The target is a cellulose synthase from Pseudomonadota, possibly a single domain of it.

Target sequence: MIREAVEYQPAETDQWTMDGLSLLTAMIGSEVFGTATRGQADAFFGAVGRRIASLLQVADISDGDALMARINRLWRTLGWGEAQLRMTDDAIMIQHVGLPETLQGDVDGRWADMAPPLLRGAYDAWFRALGGGADLHTSVLQWRDGIMEIRHGR

Starting minibinder sequence: MESRAERGRRFLRAFRRYERELRRAIRRGDLREYMRLARKVLDEAGLPNLFFFAVMHWLRNRPRR

Predicted complex (target, then binder):
Amino acid sequence: MIREAVEYQPAETDQWTMDGLSLLTAMIGSEVFGTATRGQADAFFGAVGRRIASLLQVADISDGDALMARINRLWRTLGWGEAQLRMTDDAIMIQHVGLPETLQGDVDGRWADMAPPLLRGAYDAWFRALGGGADLHTSVLQWRDGIMEIRHGR
Amino acid sequence: MESRAERGRRFLRAFRRYERELRRAIRRGDLREYMRLARKVLDEAGLPNLFFFAVMHWLRNRPRR
Repeated sequence: MIREAVEYQPAETDQWTMDGLSLLTAMIGSEVFGTATRGQADAFFGAVGRRIASLLQVADISDGDALMARINRLWRTLGWGEAQLRMTDDAIMIQHVGLPETLQGDVDGRWADMAPPLLRGAYDAWFRALGGGADLHTSVLQWRDGIMEIRHGR
Repeated sequence: MESRAERGRRFLRAFRRYERELRRAIRRGDLREYMRLARKVLDEAGLPNLFFFAVMHWLRNRPRR
């Protein structure tokens, strides 16, 4: 009575090949934004960003190219793209490209709300380690067309 | 081996060589010239790992624009 006819059933398997980490991340985002104020949620994901930043030692780095090479090795490992640093006359500017625009399983669209405070926290932590004081601030100016613009300045 | 005071004196000697030019660059808002001079001061003082400290100092102290 047993007949093994097919090697696999791709349609049903594809439904269940979702990246479990993406799903978990999306569900965490939905829970946090569903139960906390926006400010509390931003602070929470900012703290996650600071913890991610602690994976790298940057205080010994003496130029922007070396800094970004080390930071971009982390981002590429995470699949979160890469960034470029430039100085303006009043800020350090980060242009971060290649972040996932969505996560699998993110039915509430919370990745768009989570990623900005998370990246802000990471870059803020690195700039503080490089000598930033309390009167310099890190902010996300925009995330549009796959490009996140981040500013460190007054 | 090197005390904080000795390091400070070496920095001050290097700073004095470029002080007038550094002040002019800040007054003019000339970031490229400021960074060029700051790197020279830090290299001469033997403190090149403080380069980003100079960047942050510029950001805090530049004339408002």

All structures and binding outcomes here are predicted from models of the complex, and none is measured.

## Trial 1: M56Y+R62V

Binder M56 sits in helix 3 and R62 in the loop after it. Neither has assignable contacts, since the starting design cannot be placed reliably on the target.

The pair is predicted to improve binding and becomes the current lead. Y56 lies against target L130, G131, G132, L136 and H152, and hydrogen bonds to H152 and the F127 backbone. V62 rests on target D90, and its backbone bonds to R154. Tyrosine probably suits its site by combining a broad ring with a hydroxyl, though the two changes share the credit.

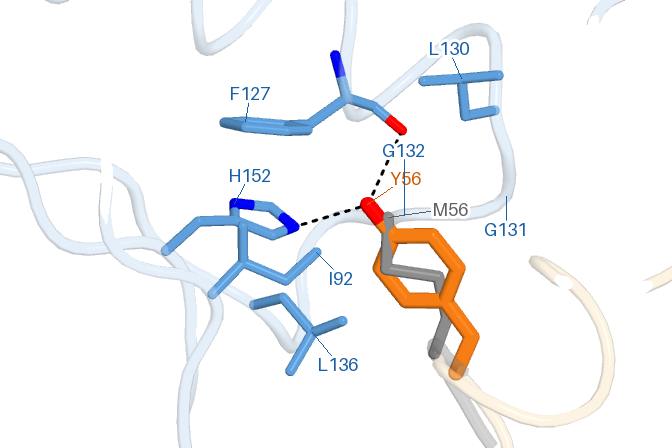
Binder M56Y near target F127, L130, L136 and H152, with the old side chain gray, the new one orange and target residues blue. Throughout, dashed lines are the polar contacts of just the one model drawn; a bond that most other predictions lack is treated as absent in the text.

## Trial 2: L22I+F51Y

Binder L22, in helix 1, has no consistent contact with the target. F51, in helix 3, only grazes target S62, D63 and G64.

This variant ranks better, and both changes are kept. Y51 settles against target G64, while I22 stays off the interface. A hydroxyl may make the ring a better neighbor for this polar stretch, but an effect of I22 on the fold cannot be excluded.

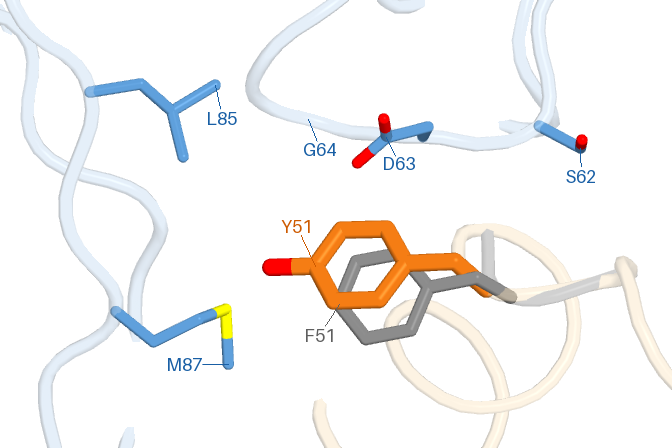
Binder F51Y beside target S62, D63 and G64.

## Trial 3: F52T+P63I

Binder F52, in helix 3, lies against target G64, L67 and L130. P63, in the terminal loop, brushes target R154.

Predicted binding is much weaker, and the current lead stands. The model can no longer place the binder with confidence. Threonine is probably too small and polar to cover the two leucines, although replacing the proline may also disturb the loop.

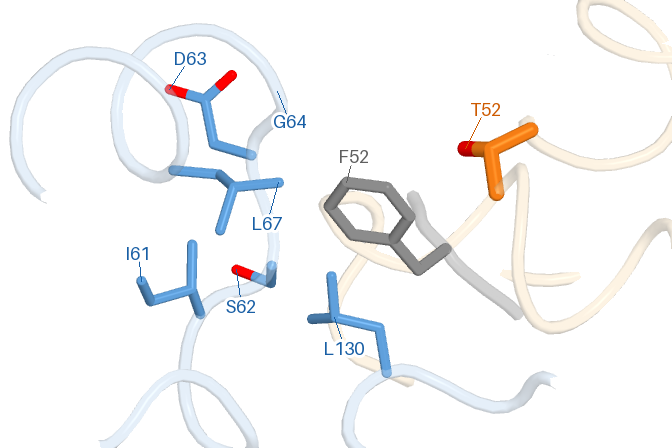
Binder F52T, overlaid on the earlier design's pose, near target G64, L67 and L130.

## Trial 4: V55Y+P63G

Binder V55, in helix 3, meets target strand residues M87 and I92, while P63 sits at the fringe of target R154.

Predicted binding is essentially unchanged, so neither change is adopted. Y55 keeps the valine's partners and hydrogen bonds to the target backbone at T88 and A91, while G63 skims D89 and R154. Binder L31, R39 and N49 pick up target T88, D63 and D60, respectively. However, Y56 loses target L130 and its bond to F127, and L59 loses A91. The gains and losses appear to cancel.

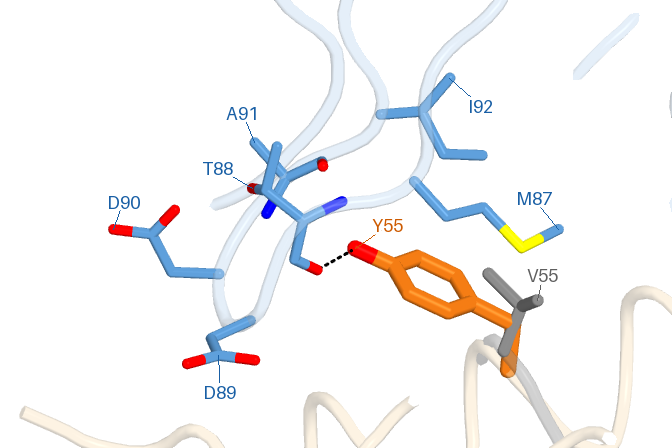
Binder V55Y near target M87, T88, A91 and I92.

## Trial 5: F52W

Binder F52 covers the patch formed by target G64, L67 and L130.

The variant ranks about level with the current lead and is set aside. W52 retains that patch, reaches target S62 and D63, and hydrogen bonds to the I61 backbone. Binder Y51 gains target S62, while binder R64 loses R154. The site evidently has room for a larger ring, but the added contacts bring no net benefit.

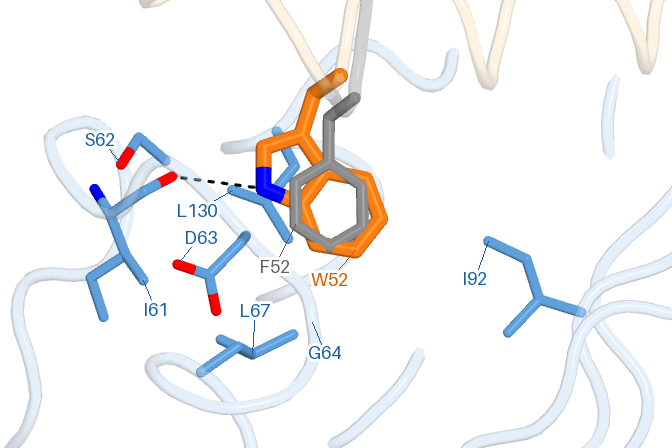
Binder F52W among target I61, G64, L67 and L130.

## Trial 6: H57Y

Binder H57 belongs to helix 3 but makes no lasting contact with the target.

Tyrosine here is superior by the score and joins the current lead. Y57 also stays clear of the target, yet binder L31 now meets target T88 and Y51 meets S62. The benefit is probably indirect, perhaps through a steadier helix 3 or a small shift in how the binder sits.

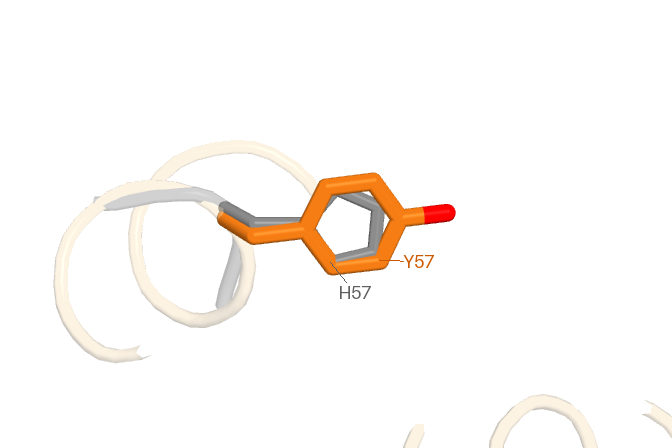
Binder H57Y, with no target residue close enough to draw.

## Trial 7: F52W

In the lead that carries Y57, binder F52 touches target D63, G64, L67 and L130.

The change makes no appreciable difference to predicted binding, and F52 stays. W52 again adds target S62 and the bond to the I61 backbone, and binder R65 forms a salt bridge with target D89. Phenylalanine may already supply most of the nonpolar cover this patch needs.

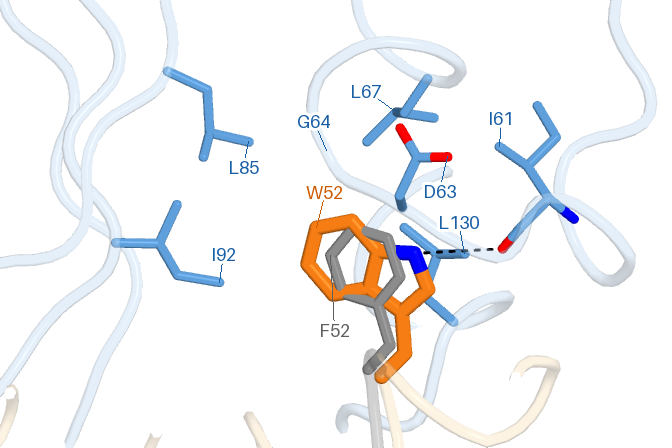
Binder F52W near target I61, D63, L67 and L130.

## Trial 8: R60L

Binder R60, in helix 3, forms a salt bridge with target D135 and a hydrogen bond to the G131 backbone. Its own backbone bonds to target R154.

Leucine is predicted to impair binding and is rejected. L60 touches target L136 but loses all those polar interactions. As the only change, it shows that position 60 matters, most likely because a long, positive side chain can satisfy both the aspartate and the loop backbone.

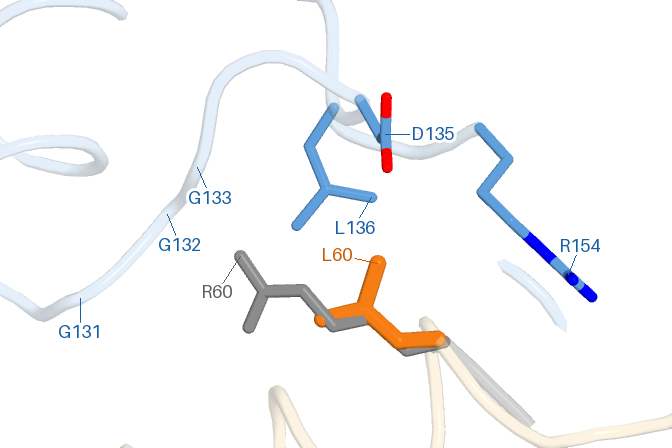
Binder R60L near target G131, D135, L136 and R154.

## Trial 9: A5E+F52W

Binder A5, in helix 1, is off the interface, and F52 rests against target D63, G64, L67 and L130.

By the score, the pair is neither superior nor inferior, and the current lead is retained. E5 finds no partner on the target. W52 makes the same additions as before, while binder L59 loses target D90. The new negative charge seems to matter little at this position.

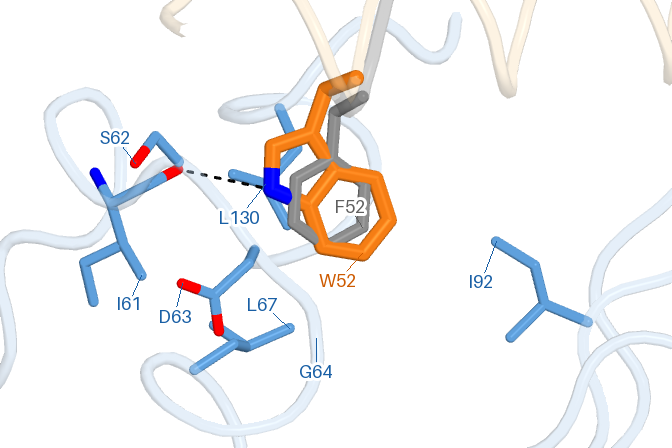
Binder F52W with target I61, S62, L67 and L130.

## Trial 10: L31D+Y51H+R64M

Binder L31, in helix 2, contacts target M87 and T88, and Y51 contacts S62 and D63. Binder R64, in the loop, lies against target R154 despite their like charges.

The combination ranks far worse and is dropped. No dependable complex emerges, so any relief from removing the like charge is hidden. Aspartate is a plausible culprit, since it puts a charge against the target's methionine and near D89 and D90. The smaller ring at position 51 or the loss of R64 could also contribute.

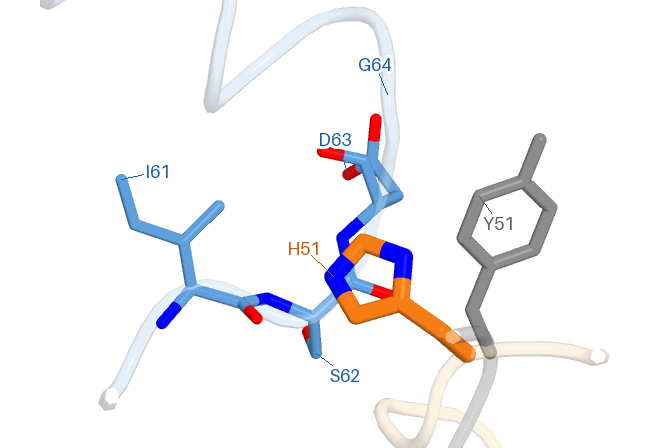
Binder Y51H, overlaid on the earlier design's pose, beside target S62, D63 and G64.

## Trial 11: N49M+F52W

Binder N49, early in helix 3, makes only glancing contact with target S62. F52 occupies its patch on target D63, G64, L67 and L130.

Predicted binding is improved, and both changes pass into the current lead. W52 bonds to the target I61 backbone and covers G64, L67 and L130. M49 still only grazes S62, and binder L59 loses target D90. F52W alone was neutral in this background, which points to M49 or its pairing with W52. The contacts do not explain the gain, though methionine's greater helix propensity might.

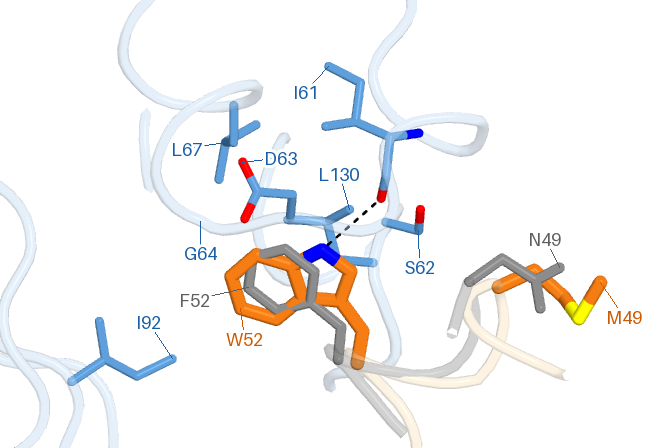
Binder F52W and N49M near target I61, S62, L67 and L130.

## Trial 12: Y51L+R60S

Binder Y51 lies along target S62 and D63, while R60 engages target D135 and the G131 backbone.

Predicted binding is sharply reduced, and the pair is discarded. L51 only skims target S62, and S60 has just a faint contact with R154. Binder W52 trades target G64 for S62 and I92, and L59 regains D90. Losing the arginine's polar interactions probably accounts for part of the drop, as in trial 8, and losing the ring at position 51 may deepen it.

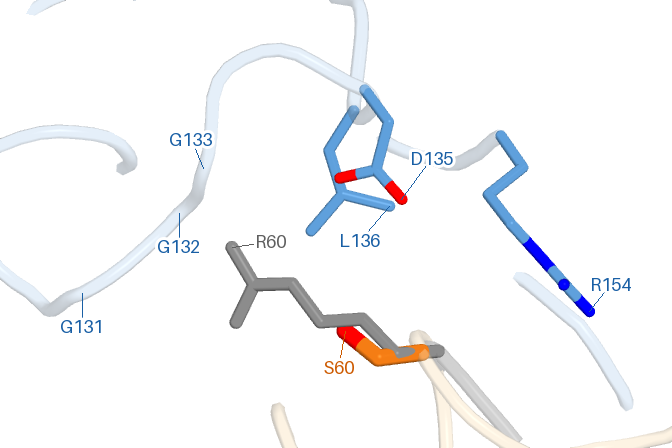
Binder R60S near target G131, D135 and R154.

## Trial 13: R27A+L42I+A54L

Binder R27, L42 and A54 sit in helices 1, 2 and 3, respectively, and none holds a contact with the target.

Predicted binding is stronger, so all three are carried forward. The new residues also stay off the interface, and the only added contact is between binder W52 and target S62. Better packing within the helical bundle is possible, but the contacts offer little explanation and no single change can be credited.

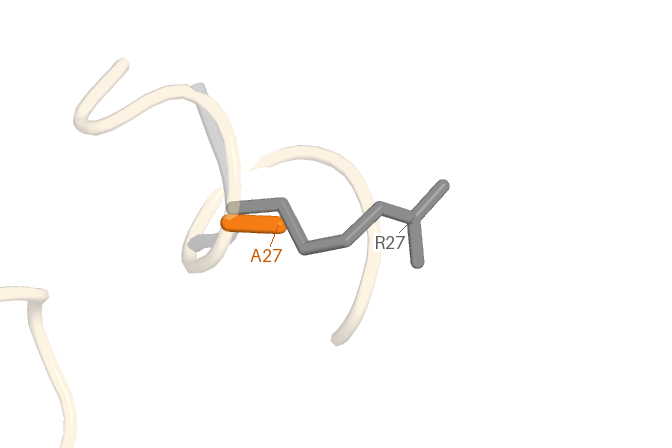
Binder R27A, with no target residue near enough to show.

## Trial 14: V62R+P63L

In the binder's loop, V62 rests on target D90 and bonds through its backbone to R154, which P63 lightly touches.

This variant is far inferior by the score and is not kept. R62 forms a salt bridge with target D89, L63 leans on R154, and binder W58 gains M87. The backbone bonds from binder positions 59 and 62 to target R154 disappear, as do the Y56 bond to F127 and the W52 contact with S62. The altered loop probably unseats helix 3, at a cost the new salt bridge cannot repay.

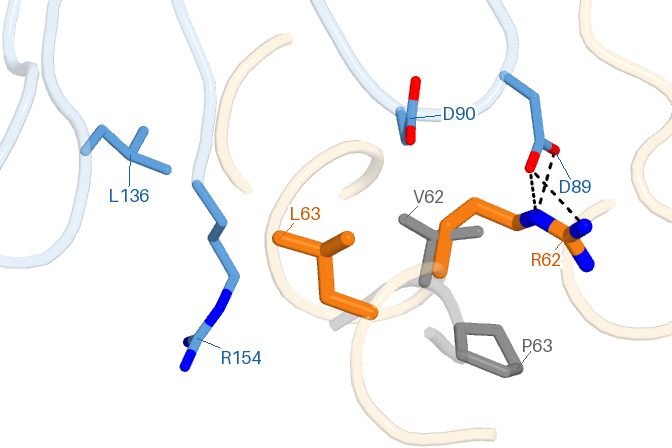
Binder V62R and P63L near target D89, D90 and R154.

## Trial 15: L31F+R65E

Binder L31 sits against target M87 and T88. R65, the binder's last residue, forms a salt bridge with target D89.

The pair ranks worse, leaving the current lead in place. F31 touches target M87 and D89, binder M35 loses M87, and E65 has no stable partner. Glutamate is probably repelled by the acidic loop, and the bulkier ring may crowd M35 away. Their effects cannot be separated here.

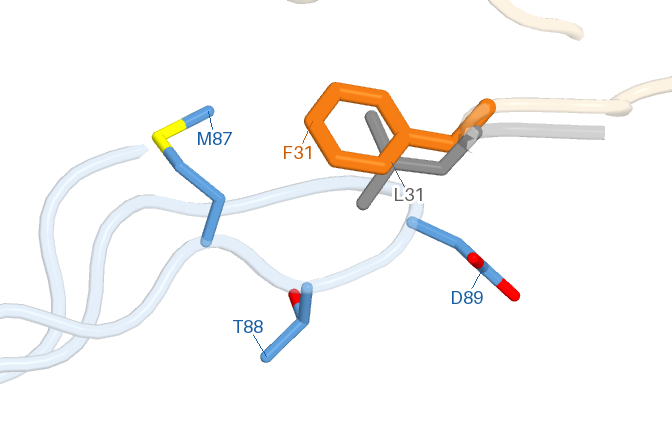
Binder L31F beside target M87, T88 and D89.

## Trial 16: L31H+Y56W+L59E

Binder L31 contacts target M87 and T88, and Y56 fits among L130, G131, G132 and L136, bonding to H152 and the F127 backbone. Binder L59, in helix 3, meets target A91 and I92, with a backbone bond to R154.

Together these changes are predicted to impair binding severely, and they are rejected. The binder's placement becomes uncertain. Tryptophan lacks the tyrosine hydroxyl and may be too large, while histidine and glutamate bring polar groups to largely nonpolar contacts. Any of them could be responsible.

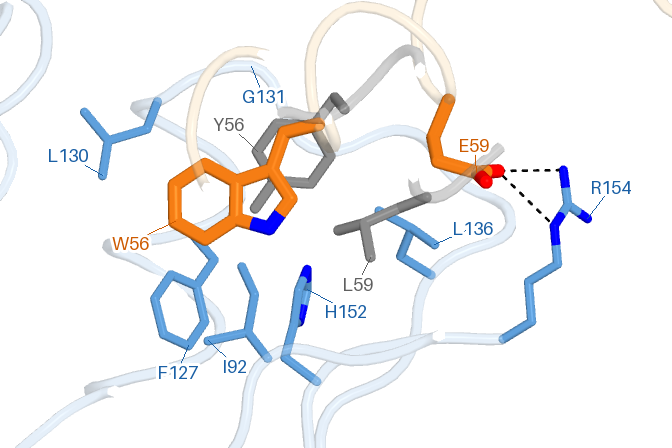
Binder Y56W and L59E near target I92, F127, L136 and H152.

## Trial 17: P48R+V55T+V62I

Binder P48, near the start of helix 3, brushes target S62. V55 contacts target M87 and I92, and V62 contacts D90 and bonds to R154.

Predicted binding is weaker, and the current lead holds. All three replacements keep the same partners, while target M87 loses binder M35 and gains L59. These small shifts do not clearly explain the result. Threonine may place a hydroxyl against nonpolar residues without reaching the backbone as Y55 did, or the proline may help start the helix.

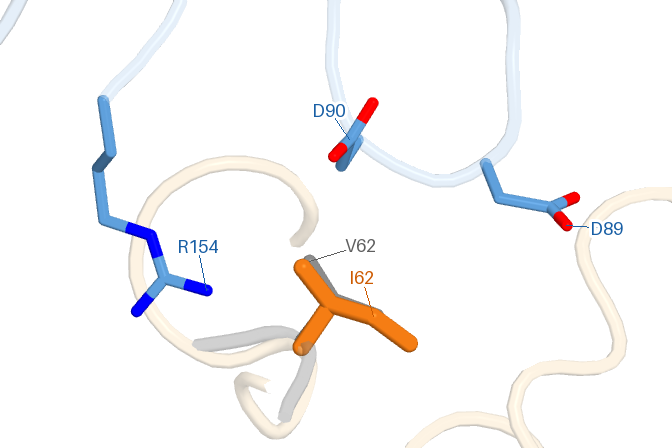
Binder V62I near target D89, D90 and R154.

## Trial 18: V55M+R64A+R65Y

Binder V55 touches target M87 and I92. In the binder's tail, R64 lies against target R154 and R65 pairs with D89.

The variant ranks much worse and is not adopted. M55 keeps target M87 but loses I92, A64 hardly reaches R154, and Y65 has no regular contact. Target M87 again exchanges binder M35 for L59. Poorer strand coverage and the lost salt bridge may both contribute. Size alone is an unlikely explanation at position 55, since tyrosine was tolerated in trial 4.

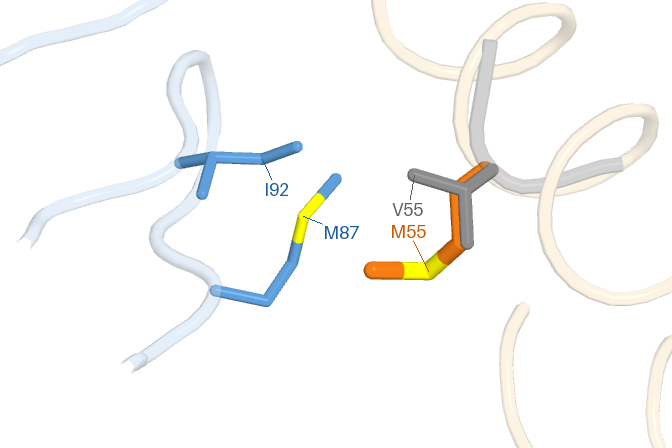
Binder V55M beside target M87 and I92.

## What the target favors

The best design overall comes from trial 13 and carries L22I+R27A+L42I+N49M+F51Y+F52W+A54L+M56Y+H57Y+R62V. It ranks far better than the start, and its modeled interface is confident.

Final minibinder sequence: MESRAERGRRFLRAFRRYEREIRRAIARGDLREYMRLARKVIDEAGLPMLYWFLVYYWLRNVPRR

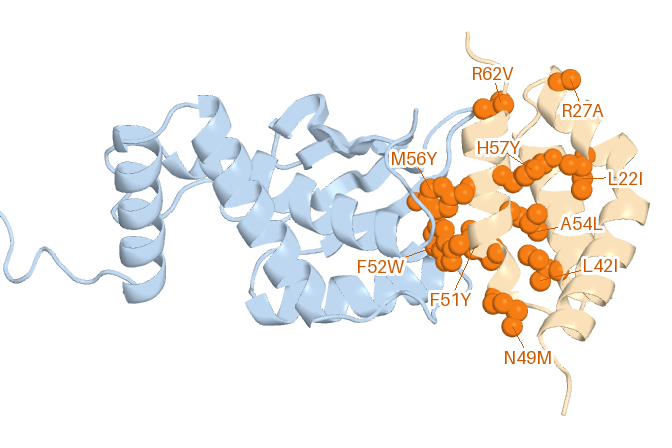
The whole final complex, with the target pale blue, the binder pale orange and side chains that differ from the start as orange spheres.

The predictions favor an interface built on helix 3 and its aromatic residues. Binder position 56 suits tyrosine, which lies among target L130 to L136 and bonds to H152 and the F127 backbone. Position 52 takes phenylalanine or tryptophan over target L67 and L130, and position 51 favors tyrosine beside S62 and D63.

Nonpolar side chains at binder positions 31, 35, 55 and 59 cover the target surface around M87 and I92, with leucine, methionine, valine and leucine in the best design. Binder W58 rests on target D89 and bonds to its backbone, though it is never varied.

At the edge, the predictions favor binder R60 against target D135, the preference best supported by a single change. They also favor V62 in a loop that preserves the backbone bonds to target R154, and R65 near D89. Changes away from the interface, such as H57Y, can help too.

The predictions argue against replacing R60 with an uncharged residue. With less certainty, because these changes came in groups, they also disfavor a small polar residue at position 52, polar or acidic residues at 31 and 59, and stripping the arginines from the tail. Added contacts seem to count for little when they come at the expense of those made by Y56.